# Fitting a helical minibinder to a cysteine methyltransferase

How does a small protein grip a surface crowded with positive charge? This site on a cysteine methyltransferase offered arginines and a lysine, mixed with small residues, exposed loop backbone and a few other side chains. A binder had to accommodate both the charged tips and the greasier surfaces between them.

The target: MDQLYFERSKRQLLRDALRPNEQRDLAFRRMILSIPSGKVSTYGAVAAAAGYPRYHRAVARLLRTDPADSLPWQRVLGAGGEIKLRGAAAKEQRARLKLEGVAFISGRVDMNQFEHILAPWQVYRTE

The starting binder, 64 residues long: NPSEFSPEFREAYRDFAEAYRDYSGRYRRIARQGGSSEEYEALLEDGDMLLFALEDLIEALEAQ

Predicted structure:
Amino acid sequence: MDQLYFERSKRQLLRDALRPNEQRDLAFRRMILSIPSGKVSTYGAVAAAAGYPRYHRAVARLLRTDPADSLPWQRVLGAGGEIKLRGAAAKEQRARLKLEGVAFISGRVDMNQFEHILAPWQVYRTE
Amino acid sequence: NPSEFSPEFREAYRDFAEAYRDYSGRYRRIARQGGSSEEYEALLEDGDMLLFALEDLIEALEAQ
């Protein structure tokens, strides 16, 4: 019984992550914009801090489809500091991070030194 | 090799092939040796990259 509910919830989560969602994307943008120069985060950490844990796929899609240079996309990495982009985009990400002072060890960013701990998104900002 | 394939399609195919190789390589390693939570998360990320690369390949084919 719990297994069937879990499977339905997982399937729904995947569908939701693939659909456009402006409120969610705004939360992701705010989290990504908060990463300081010289620091990095992960797709999963951005999603969790934005209030959408397990929506890391939606973060990746936002960064893939967002207009060039509207976000500091170079500061978002895969788990363990892995660059997930390929080809020219991967080279550009590495170059931009090096200019910001981020160091690579065996092709990965040292997350113990360079990971920025994101503050959770607060939905209850009322005036 | 024939000029019937656009440069855009050839680049998208290369990206797709690399994404498939990354995903399948990590999958086989985890299946053989097991994996940490970090490695399983990386596998899911590789799967996302494969999906995006497939979407790019389909788009390039339709534009040709």
């Amino acid at each position: 019984m719990d297994q069937l509910y879990f499977e339905r919830s997982k399937r729904q989560l995947l569908r939701d992550a693939l659909r456009p969602n402006e409120q969610r994307d705004l939360a992701f943008r705010r989290m990504i914009l908060s990463i300081p120069s010289g620091k990095v985060s992960t797709y999963g950490a951005v999603a969790a801090a934005a209030g959408y844990p397990r929506y890391h796929r939606a973060v990746a899609r936002l960064l893939r489809t967002d207009p060039a240079d509207s976000l500091p996309w170079q500061r978002v990495l895969g788990a363990g500091g892995e660059i997930k982009l390929r080809g020219a985009a991967a080279k550009e990400q590495r170059a931009r991070l090096k200019l910001e002072g981020v160091a690579f060890i065996s092709g990965r960013v040292d997350m113990n030194q360079f990971e920025h701990i994101l503050a959770p998104w607060q939905v209850y900002r009322t005036e | 090799n024939p000029s019937e394939f656009s440069p855009e399609f050839r680049e998208a195919y290369r990206d797709f092939a690399e994404a498939y190789r990354d995903y399948s390589g990590r999958y086989r390693r985890i299946a053989r040796q097991g994996g940490s939570s970090e490695e399983y998360e990386a596998l899911l990320e590789d799967g996302d990259m494969l999906l995006f690369a497939l979407e790019d390949l389909i788009e390039a084919l339709e534009a040709q």

All structures were computed, and every change in binding reflects a model's assessment of the interface rather than a measurement. The binder met the site mainly through its second helix. Each trial made one or two swaps in the template, meaning the best design so far.

## 1. D48M and E55N

In silico, D48M with E55N lowered affinity sharply. Binder D48 had formed a salt bridge with target R57, and E55 with target R61 and R64. With both acids neutralized, no reliable pose emerged. Lost charge pairing was a plausible cause, though neither swap was tested alone.

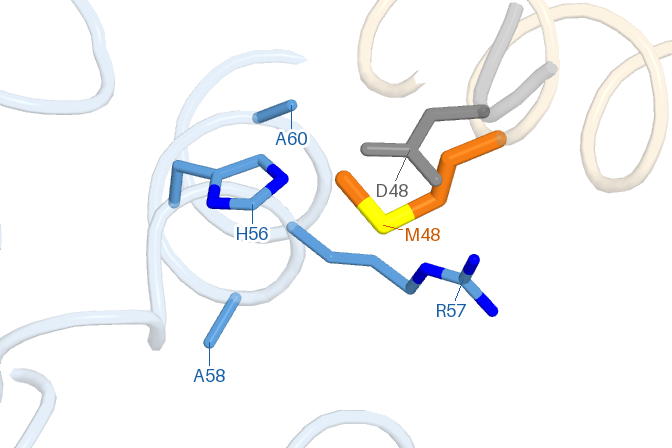
D48M laid onto the earlier pose near target H56, R57 and A60, with the old side chain gray, the new one orange and target residues blue. Each close-up shows one of several predicted models, with close polar atoms joined by dashes; the text follows the consensus of the predictions, so the two can differ.

## 2. M49F

Looking at M49F, the predicted binding verdict was favorable. In the binder's second helix, methionine had packed only against target K84, whereas phenylalanine also reached Y43 and A60. Its flat ring probably filled that space better. Binder D48 gained a hydrogen bond to target H56, while E45 stopped packing on K84. This became the template.

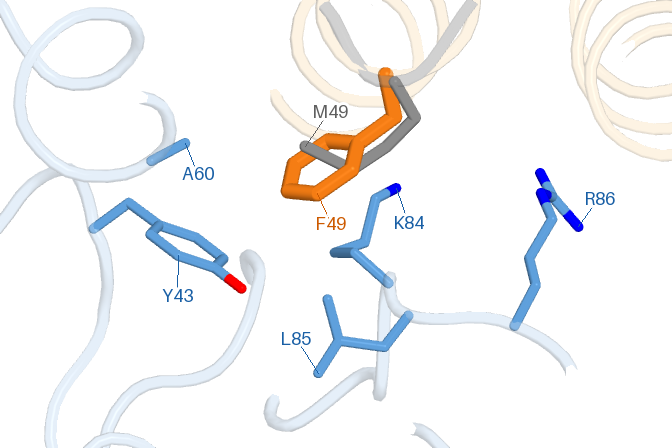
M49F beside target Y43, A60 and K84.

## 3. E45K and F49P

E45K with F49P seemed, in the model, to hurt binding badly, leaving no trustworthy pose. Binder E45 had paired with target K84 and hydrogen-bonded to the A79 backbone. Lysine reversed that charge, while proline removed the ring and tends to disrupt helices. Either could have been responsible.

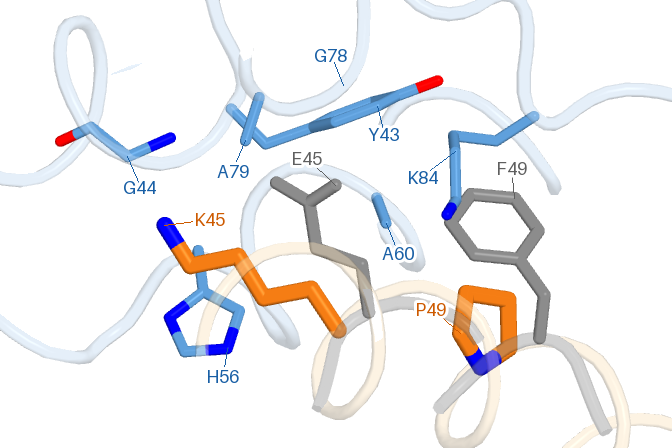
E45K and F49P laid onto the earlier pose near target Y43, A60, A79 and K84.

## 4. E38N and E55K

E38N with E55K was predicted to be strongly unfavorable for binding. Binder E38 had hydrogen-bonded to the backbone of target G80, and E55 had paired with target R61. The variant found no dependable placement. A lysine facing arginines may have been repelled, but its effect could not be separated from E38N.

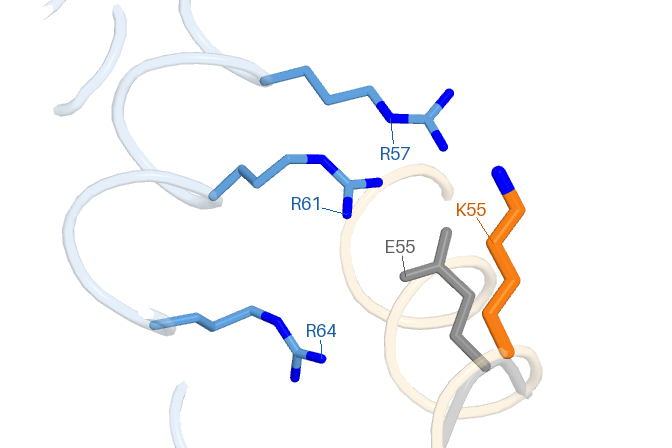
E55K laid onto the earlier pose near target R57, R61 and R64.

## 5. F49Y

In silico, F49Y lowered affinity. The binder adopted a different pose, in which tyrosine left target Y43, A60 and K84 to pack and hydrogen-bond with target R54 and Y55. Perhaps the original niche had no room or partner for the added hydroxyl.

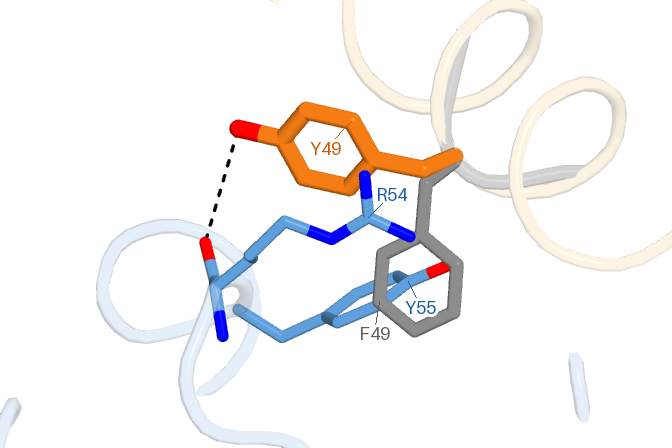
F49Y near target R54 and Y55, with the old binder laid onto the new pose.

## 6. F49W

For F49W, the computed verdict was strongly unfavorable. Tryptophan kept phenylalanine's partners and added target L85. However, binder E38 lost its hydrogen bond to target G80, and A42 and E45 lost their polar links to target K84, although E45 now packed against it. The larger ring probably nudged the helix out of position.

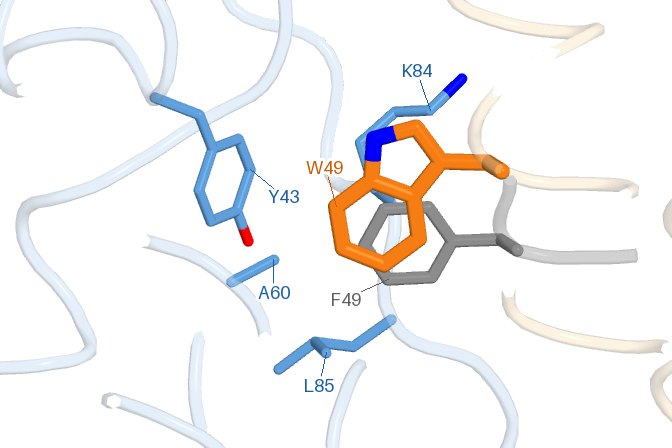
F49W among target Y43, A60, K84 and L85.

## 7. A19Q and E45V

A19Q with E45V appeared to hurt predicted binding severely, and no convincing pose remained. A19, in the binder's first helix, had rested against target R86, where glutamine would need more room. Valine at 45 could not reproduce glutamate's salt bridge to target K84. The blame could not be divided.

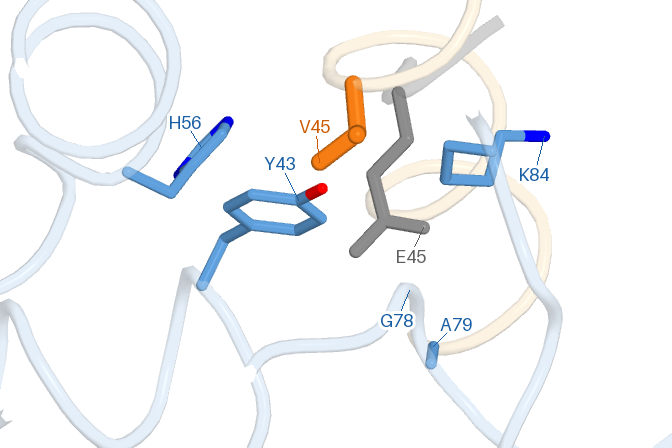
E45V near target G78, A79 and K84.

## 8. R26E and L51F

R26E with L51F was modelled as unfavorable for binding. Binder R26 had paired with target E82 despite lying near the positive K84 and R108, and glutamate kept no steady contact. L51 had grazed target R57, and phenylalanine merely grazed R61.

Binder E18 gained a salt bridge to target R86, but the polar links from E38 to G80, and from A42 and E45 to K84, vanished. Those losses may have outweighed the gain.

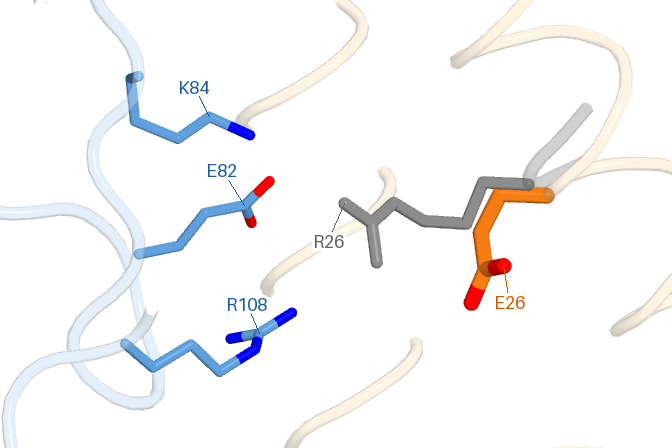
R26E near target E82, K84 and R108.

## 9. E18A and F49L

In silico, E18A with F49L reduced affinity steeply, and the binder could not be placed reliably. Binder E18 had only brushed target R86, whereas F49 had packed against target Y43, A60 and K84. That made the lost ring the likelier cause, though this pair could not establish it.

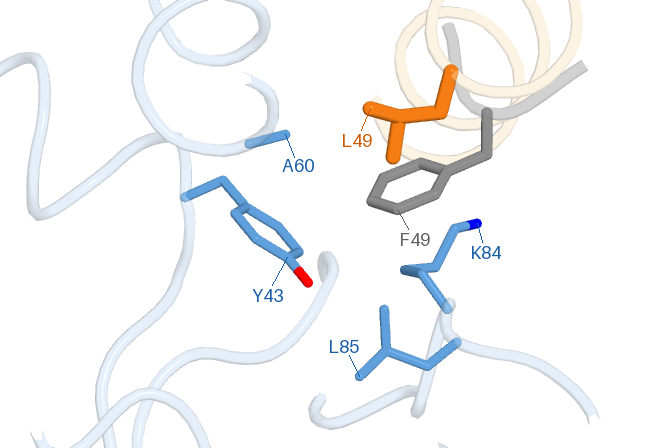
F49L laid onto the earlier pose near target Y43, A60 and K84.

## 10. F49L

Looking at F49L alone, the predicted verdict was strongly unfavorable. The pose again became uncertain, so this swap sufficed without E18A. Leucine was hydrophobic too, but its short, branched shape presumably could not span target Y43, A60 and K84, and suited the space less well than even methionine.

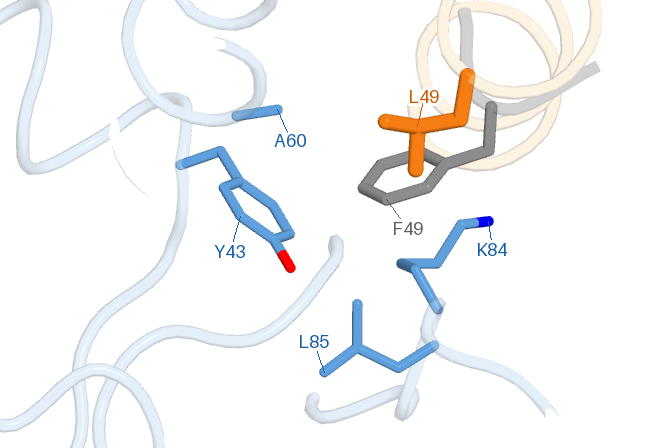
F49L alone, laid onto the earlier pose beside target Y43, A60, K84 and L85.

## 11. E45R

E45R seemed very damaging to modelled binding, yielding no credible pose. Binder E45 had lain against target G78 and A79 and paired with K84. Arginine put a positive charge beside that lysine. Together with the lysine and valine variants, this suggested that the position needed its acid.

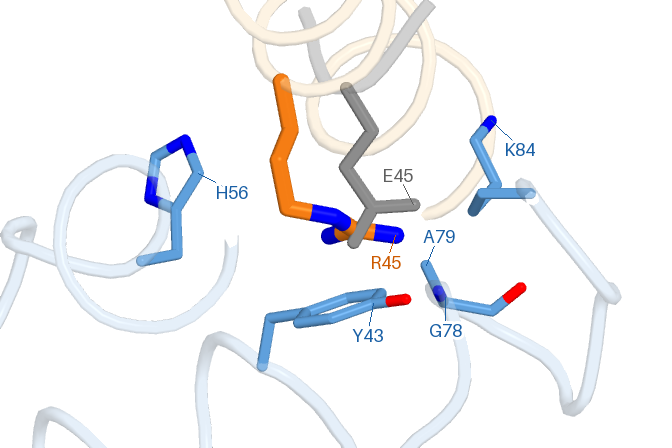
E45R laid onto the earlier pose near target G78, A79 and K84.

## 12. A42S

A42S was predicted to be favorable for binding. Binder A42 had offered only a backbone hydrogen bond to target K84. Serine kept it and added side-chain hydrogen bonds to target E82 and K84, probably because its hydroxyl reached them with little extra bulk.

Binder E38, E45 and F49 gained packing on target A79, K84 and L85 respectively, although E38 lost its hydrogen bond to G80. This became the template.

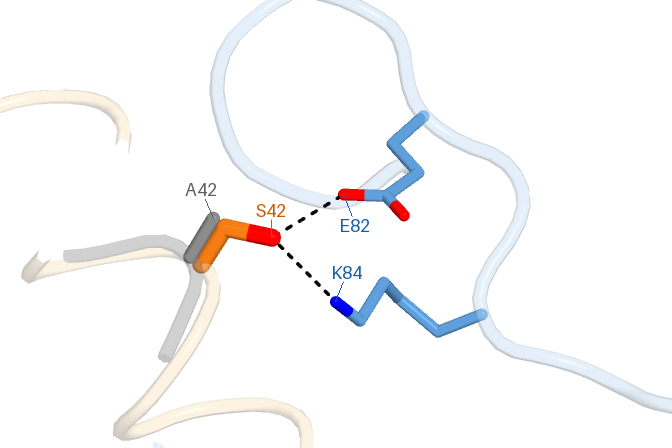
A42S beside target E82 and K84.

## 13. S42A and F49A

In silico, S42A with F49A cut affinity drastically and left no reliable pose. The binder gave up its new hydroxyl and the ring that packed on target Y43, A60, K84 and L85. Since the previous template had docked with alanine at 42, the lost pose pointed to F49A.

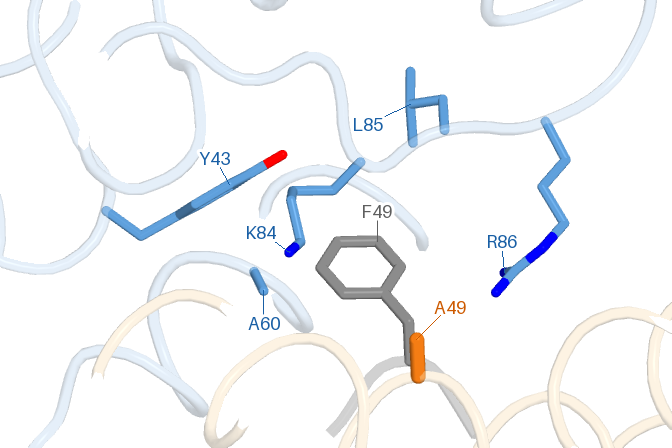
F49A laid onto the earlier pose near target Y43, A60, K84 and L85.

## 14. E41D and D48E

For E41D with D48E, the computed verdict was unfavorable. Shortened to aspartate, binder residue 41 scarcely reached target A79. Lengthened to glutamate, residue 48 still packed on target R57 but lost its salt bridge there and its hydrogen bond to H56. Both charges were preserved, so reach apparently mattered at one or both positions.

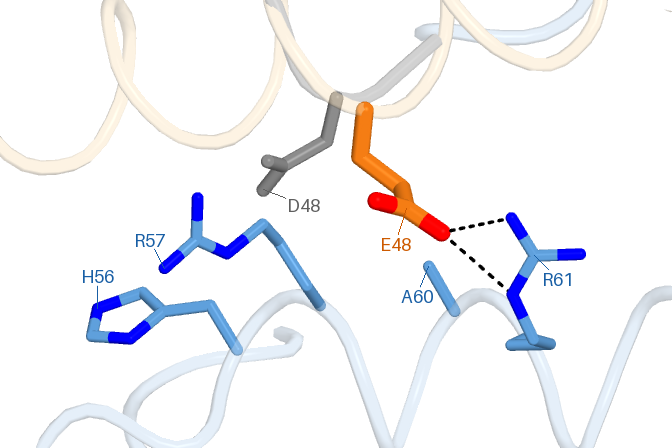
D48E near target H56 and R57.

## 15. E38V and E59K

E38V with E59K seemed to help predicted binding. Binder E38 had packed on target A79 and G80, and valine kept only A79. Binder residue 59 made no steady target contact before or after. The contacts did not explain the gain, and neither swap could claim it alone. Both entered the template.

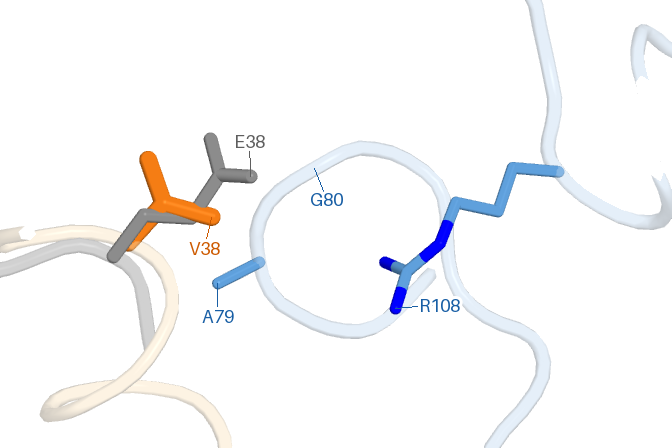
E38V near target A79 and G80.

## 16. D15N

D15N was about neutral for predicted binding. In the first helix, binder D15 had barely reached target R86, and asparagine packed against it. Meanwhile, binder L51 lost its packing on target R57. These small changes may have offset each other, and the template stayed.

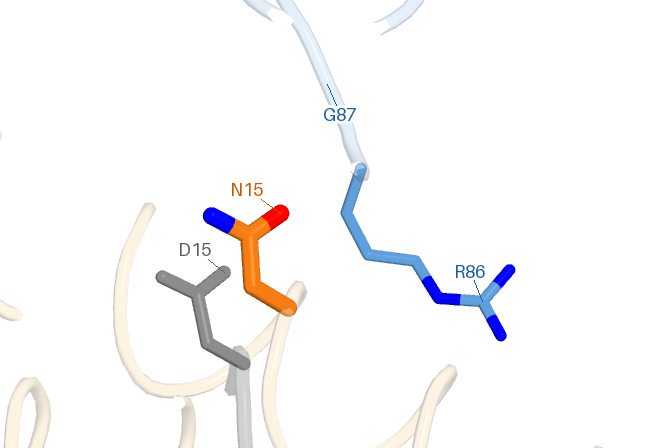
D15N near target R86 and G87.

## What the target wanted

The best design came from trial 15 and carried M49F, A42S, E38V and E59K. Its interface was modelled with confidence, and its predicted binding was far better than at the start.

The final binder: NPSEFSPEFREAYRDFAEAYRDYSGRYRRIARQGGSSVEYESLLEDGDFLLFALEDLIKALEAQ

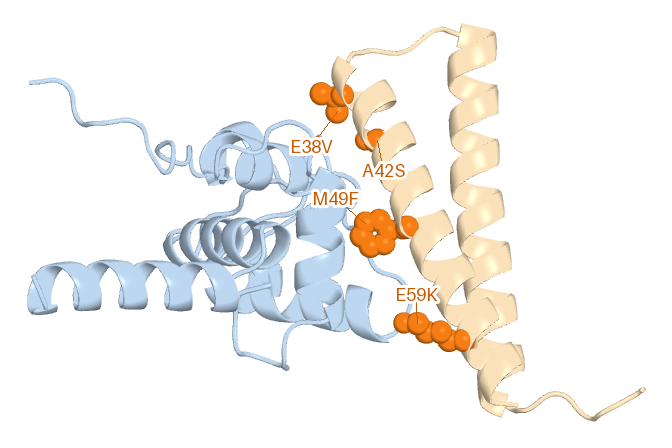
The final complex, with the target pale blue, the binder pale orange and side chains that differ from the start as orange spheres.

The predictions favored phenylalanine at binder position 49, against target Y43, A60, K84 and L85, and a small hydroxyl at 42, beside target E82. Around these, they favored keeping acids that met the target's bases: E45 with K84, D48 with R57, and E55 with R61, although 48 and 55 were only changed alongside other swaps.

Binder R26 paired with target E82, and E41 and V38 rested on target A79. Binder D22, D46 and D56 paired with target R86, K84 and R64 respectively, while F52 lay across R57, A60, R61 and R64. Those last four binder positions were never varied.

The predictions argued against a bulkier, more polar or non-aromatic residue at 49, against positive charge at 45 and, less certainly, against neutralizing, reversing or resizing the acids at 41, 48 and 55. They favored a closely fitted ring surrounded by polar groups of suitable charge and reach.